A minibinder on the strands of a YadA domain

A lone phenylalanine sits near one edge of this binding site, beside a tyrosine and an arginine, on strands otherwise rich in valine, alanine and glycine. The target is a YadA C-terminal domain-containing protein from Haemophilus influenzae, and the binder was a helical design of 65 residues. All structures were models, and every effect on binding was computed from them rather than measured.

Target: MNGNNGSNGLSANETDLTRAAIKGLNQATGEINRQIRKTTRESRAGIAAAMAMGQIYPVQGKRFTVGAAAGTYRGQSAVAVGVRYTPKPNVVISLSGSADTNNGVGAATGVSVGF

Starting binder: EEEDVPEEDLEMMLRFFRALQKRVAEERKKGKSPREIAKLIEEIAAEAGSKSFEDLFEVLGFEEE

The predicted pose of the binder on its target:
């Protein structure tokens, strides 16, 4: 029993453990790279959505404006829709929503005051 | 003292927004791209822009339960 798997296979076990460890690192590196690419796409899609939201303007002289826009950024795209509400000539209240090419959705609201 | 916005107008704003979101979701399920959806909504809104808000709701596909 002495030195069975421990002794006779010590160098072979060390080589097998080293190969398994290298394989595990390669698999973990592959997963990390896939997550980086996924996060990169999601971030770019979110940027496209935000860009699209910024292209919906209140129409002068109208109390309500509805609009839509599309945005694209580094290979990702999004559509935005929104309502702009002008309760006073110098005040705009905005509400926006977005949907992008990576199944992301977003929302934003804002108030602008002119003078 | 700056929030003198009629509740009725806020409700209308939310109704418009929900109708827009619903239409976007529907067109996405049909496989439309973001650009196609934006153009469709812009065309629908321009067509309805000389009409009442109720007509705009109907054109955007907002349905009253």

The binder's first helix lay across the strands, its second covered the area around target Ala68 and Val79, and its third reached target Phe64. Each variant introduced a pair of binder mutations into the running best, initially this starting design.

The first variant changed Val5 to Ala and Phe53 to Leu. Val5 had touched target Tyr85, Pro87 and Ile93, and Phe53 had met target Phe64. Predicted binding was about the same, so the starting design stayed. Neither smaller residue kept a steady contact, suggesting that both positions were peripheral.

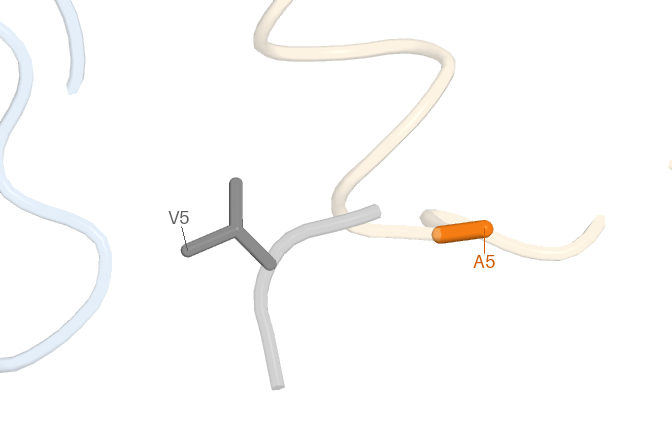
Val5 to Ala, with the old binder overlaid on the new pose; close-ups show old side chains gray, new ones orange and target residues blue, though none is near enough here. Each close-up shows one of several predicted models, with close polar atoms joined by dashes; only those that persist from model to model count as bonds in the text.

Next came Phe17 to Glu and Leu20 to Tyr. Phe17 had covered target Leu95, Ser96 and Gly97, while Leu20 lay against target Val66, Val81 and Gly82. The modelled interface deteriorated sharply, and the pair was dropped. No reliable placement emerged; a charge and a bulky polar ring may both have suited this greasy surface poorly.

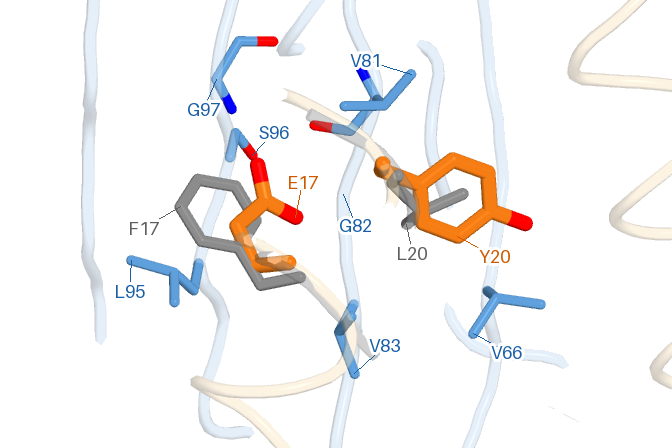
Phe17 to Glu and Leu20 to Tyr, with target Val66, Val81 and Leu95.

Gln21 to Met was paired with Arg28 to Lys. Gln21 had grazed target Val81, and Arg28 had rested on target Ala99 while hydrogen bonding to the Asp100 backbone. Predicted binding was stronger, making this the running best. Met21 settled against target Val81 and Gly97, and Lys28 hydrogen bonded to target Asn103. Methionine plausibly filled the space over the glycine, though either mutation could have helped.

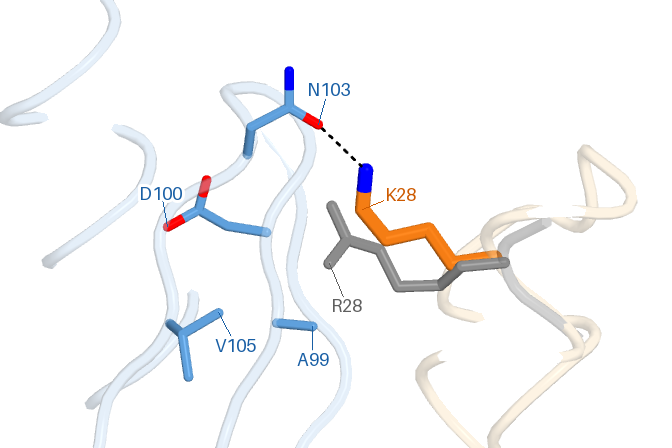
Arg28 to Lys, with target Ala99, Asp100 and Asn103.

In the second helix, Lys39 to Arg altered a residue with no lasting target contact, and Ala45 to Ile one that brushed target Val66. The variant performed comparably in silico and was not kept. Arg39 stayed uninvolved, Ile45 reached target Val66 and Gly67, and binder Ala38 shifted from target Ala68 toward Ala70, perhaps offsetting any gain.

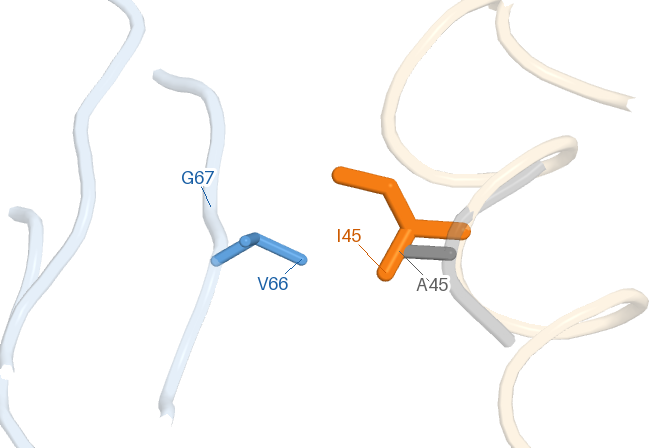
Ala45 to Ile, with target Val66 and Gly67.

Phe16 to Leu and Leu20 to Met replaced neighbors on target Val66, which also touched target Val83 and Val81, respectively. The modelled interface held level, leaving the running best in place. Leu16 retained only Val66, while Met20 kept both its valines and added target Gly82. This patch apparently accepted different nonpolar shapes.

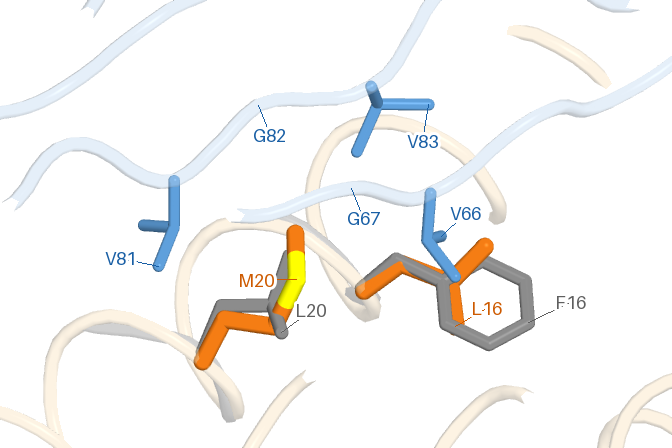
Leu20 to Met and Phe16 to Leu, with target Val66, Val81 and Val83.

Phe16 to Leu was then combined with Asp9 to Pro. Asp9 had formed a salt bridge with target Arg63, touched Phe64 and hydrogen bonded to Tyr85. Predicted binding hardly moved, and neither mutation was adopted. Pro9 merely rested on Tyr85, Leu16 held both of Phe16's valines, and binder Leu10 picked up target Ile93. The salt bridge seemed dispensable, as exposed ones often are.

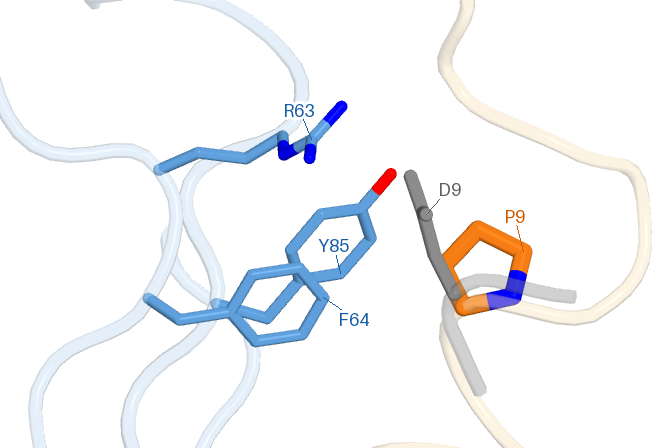
Asp9 to Pro, with target Arg63, Phe64 and Tyr85.

Glu2 to Ile changed a residue clear of the target, and Leu20 to His changed one seated on target Val66 and Val81. The pair underperformed badly in silico and was discarded. Ile2 made no steady contact, while His20 still met both valines. Histidine was the likelier culprit, since valines offer its polar nitrogens no hydrogen bonds.

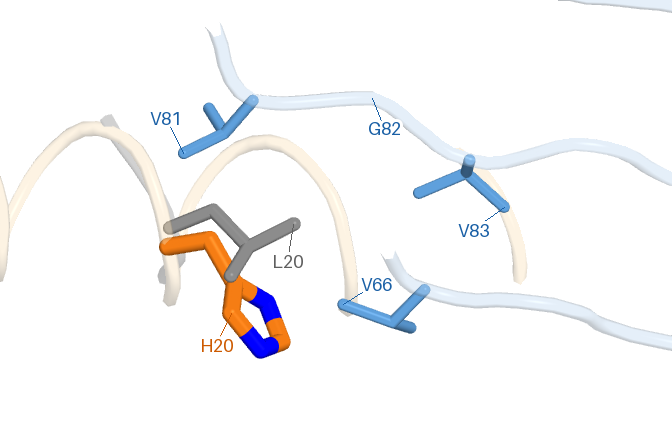
Leu20 to His, with target Val66, Val81 and Val83.

Asp9 to Glu lengthened the partner of target Arg63 and Tyr85, while Ala38 to Leu enlarged the residue facing target Ala68 and Ala69. This was computed to be highly unfavorable and went no further. Both new residues kept the old contacts, binder Lys28 gained a hydrogen bond to the target Asp100 backbone, and binder Met12 lost target Phe64. These shifts hardly explain the drop, though leucine may have crowded a close fit.

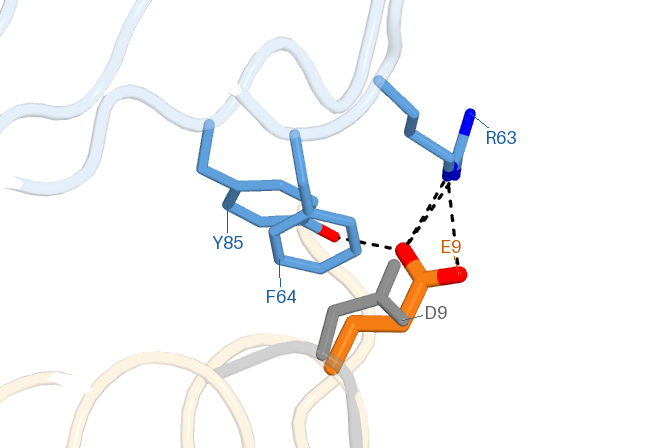
Asp9 to Glu, with target Arg63, Phe64 and Tyr85.

Met13 to Phe came with Ile41 to Leu. Met13 had stretched across target Phe64, Val83, Tyr85, Ile93 and Ser94, and Ile41 had touched target Ala68 and Val81. Predicted binding was far weaker, and the pair was rejected. The binder's position became uncertain. Perhaps a rigid ring could not follow methionine's path, although the altered branching at 41 may also have mattered.

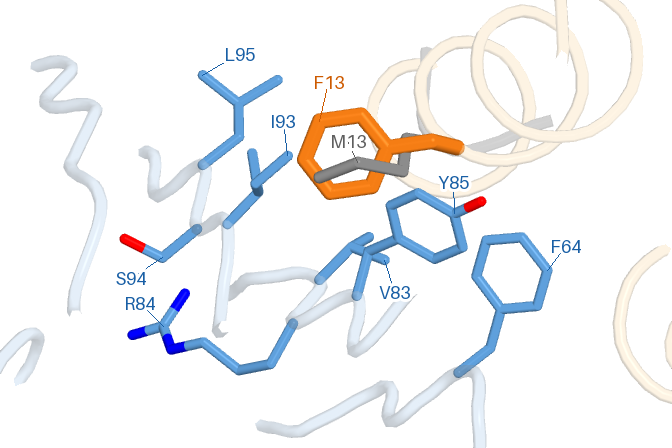
Met13 to Phe, with target Phe64, Val83, Tyr85 and Ile93.

Phe17 to His and Phe53 to Pro replaced the rings on target Leu95 to Gly97 and on target Phe64, respectively. The computed result was essentially neutral, so the running best stood. His17 kept Leu95 and Ser96, Pro53 lost contact, and binder Lys28 hydrogen bonded to the target Asp100 backbone. A flat ring seemed sufficient at 17, even a polar one.

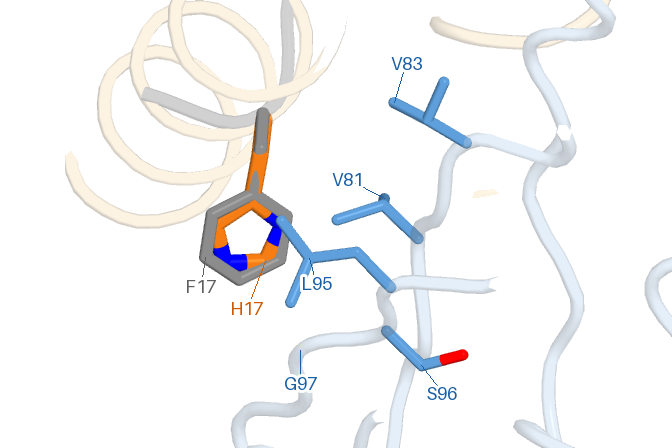
Phe17 to His, with target Leu95, Ser96 and Gly97.

Leu20 to Arg revisited the spot over target Val66 and Val81, alongside Pro34 to Asn, where proline had nestled among target Ser77, Ala78, Val79 and Thr101. The modelled interface deteriorated severely, and both were abandoned. With no trustworthy pose, the cause is unclear, but burying a charge among valines is usually costly, and proline's compact fit may have been missed.

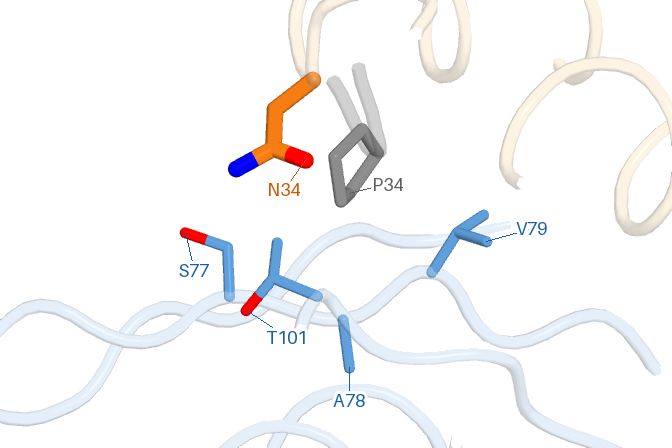
Pro34 to Asn, overlaid on the earlier design's pose, with target Ser77, Ala78, Val79 and Thr101.

Met21 to Gln restored the original residue where methionine had met target Val81 and Gly97, and Ile37 to Leu reshaped a contact with target Val79. The variant fell far short in silico and was set aside. It could not be placed with confidence. Since the starting design had formed an interface with Gln21, Leu37 probably contributed.

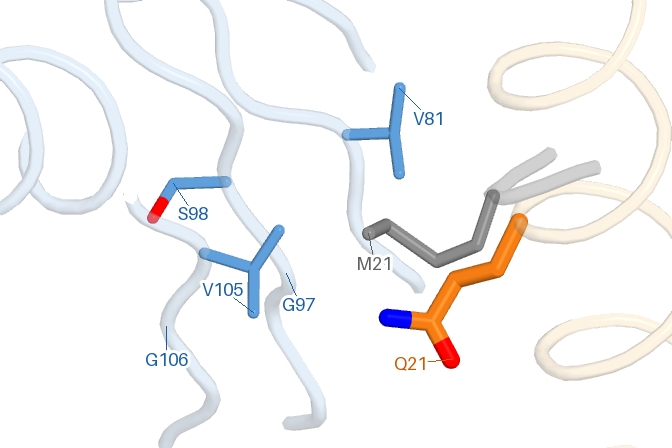
Met21 to Gln, with target Val81 and Gly97.

Met21 to Asn altered the same contact, now with Lys28 to Ile at the hydrogen bond to target Asn103. Predicted binding was much weaker, so Met21 and Lys28 remained. The model found no dependable arrangement. Asparagine is short and polar, and isoleucine's side chain cannot hydrogen bond, so either could have undermined this end of the helix.

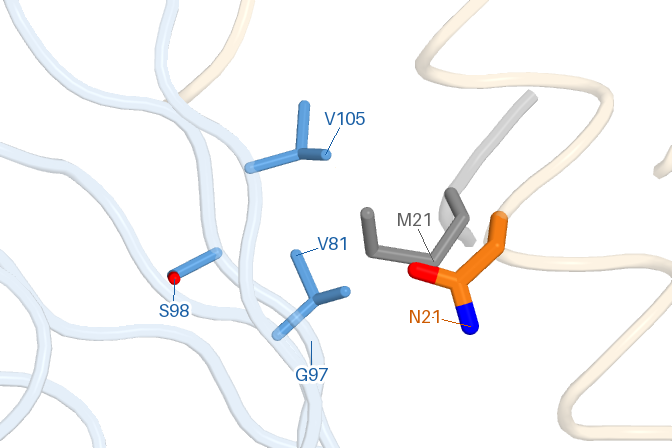
Met21 to Asn, with target Val81, Gly97 and Ser98.

Pro6 to Ile, at a residue skimming target Tyr85, accompanied Phe16 to Leu over target Val66 and Val83. The pair outperformed the running best in silico and replaced it. Ile6 still only skimmed Tyr85, Leu16 kept both valines, and binder Ala45 closed onto Val66. Leu16 had brought no gain in earlier pairings, which hints at Ile6 or the combination, but the contacts explain little.

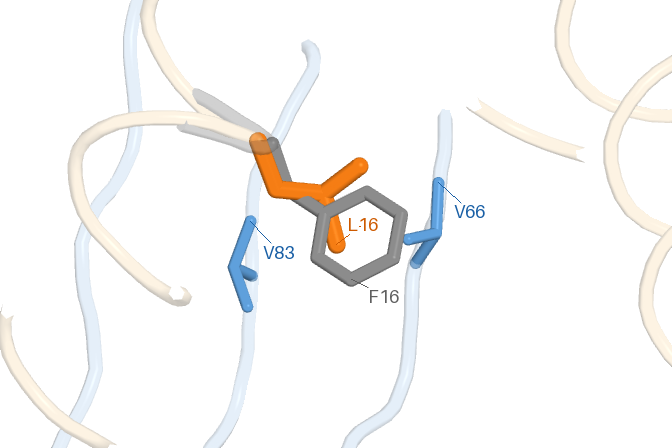
Phe16 to Leu, with target Val66 and Val83.

Phe17 to Tyr added a hydroxyl to the ring over target Leu95 to Gly97, and Glu42 to Asp shortened a residue just reaching target Ala68 and Ala69. Predicted binding was little changed, and the pair was passed over. Tyr17 preserved the ring's contacts, while Asp42 touched Ala68 and hydrogen bonded to its backbone, possibly just repaying the cost of shedding water.

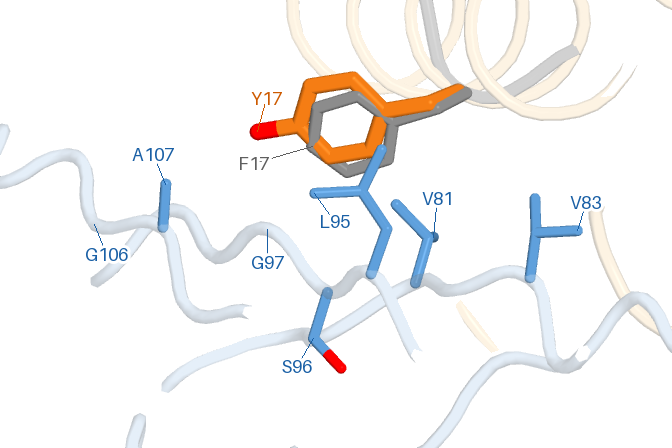
Phe17 to Tyr, with target Leu95, Ser96 and Gly97.

Met12 to Trp and Lys28 to Tyr put rings in place of the partners of target Phe64 and Asn103, respectively. The combination was computed to be unfavorable and was not retained. Trp12 still met Phe64, while Tyr28 traded Asn103 for contact with target Val79 and Ala99, including a hydrogen bond to the Ala99 backbone. Either ring may have fitted less well than its flexible predecessor.

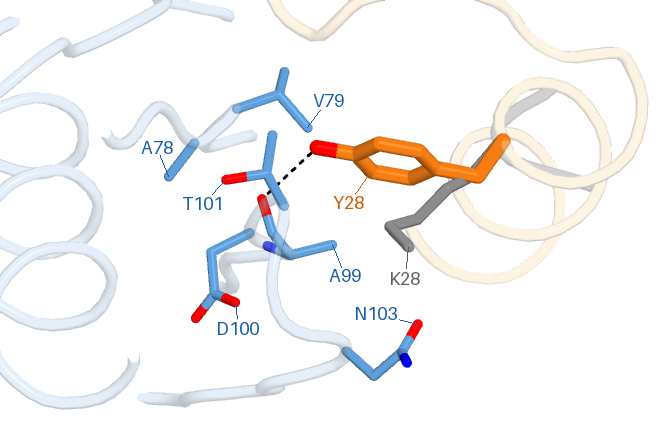
Lys28 to Tyr, with target Val79, Ala99 and Asn103.

Leu20 to Met returned over target Val66 and Val81, with Glu42 to Arg at the glancing contact with target Ala68 and Ala69. The modelled interface neither improved nor deteriorated appreciably, and the running best held. Met20 again added target Gly82, and Arg42 touched Ala68 and hydrogen bonded to its backbone. Charge evidently mattered little at 42.

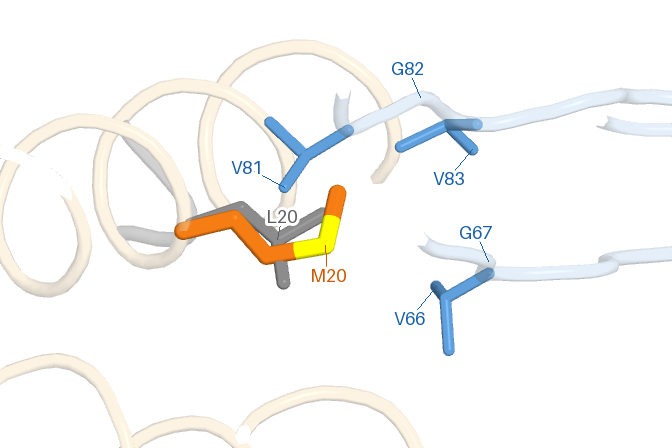
Leu20 to Met, with target Val66, Val81 and Gly82.

Ala25 to Leu enlarged a residue without steady target contacts, and Phe53 to Pro removed the ring beside target Phe64. Predicted binding stayed level, so neither was carried forward. Leu25 grazed target Ala99 and Val105, Pro53 disengaged, and binder Glu42 settled on target Ala68. These seemed to be minor changes at the rim.

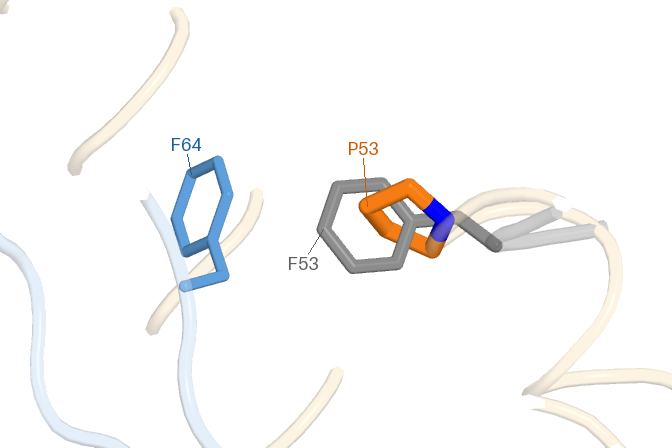
Phe53 to Pro, with target Phe64.

The best design overall carried Pro6 to Ile, Phe16 to Leu, Gln21 to Met and Arg28 to Lys. Its interface was confidently modelled, and its predicted binding was far stronger than at the start.

Final binder: EEEDVIEEDLEMMLRLFRALMKRVAEEKKKGKSPREIAKLIEEIAAEAGSKSFEDLFEVLGFEEE

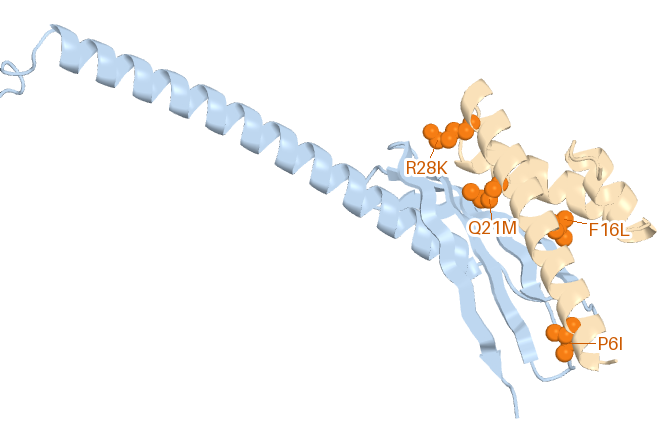
The final complex, with the target pale blue, the binder pale orange and side chains that differ from the start as orange spheres.

For this target, the predictions favor a nonpolar helix face over Val66, Val81, Val83 and Leu95. On the binder, that means methionine at 13 and 21, leucine or phenylalanine at 16, leucine or methionine at 20, and a ring at 17, with lysine at 28 reaching target Asn103. They also favor keeping binder Pro34, Ile37, Ala38 and Ile41 against the target's small side chains, although these were only changed alongside other residues. Binder positions 5, 42 and 53 appear forgiving, and the salt bridge to target Arg63 optional. The models argue most consistently against polar or charged residues at 20 and, less certainly, against a charge at 17, polar residues at 21 and extra bulk at 13 or 38.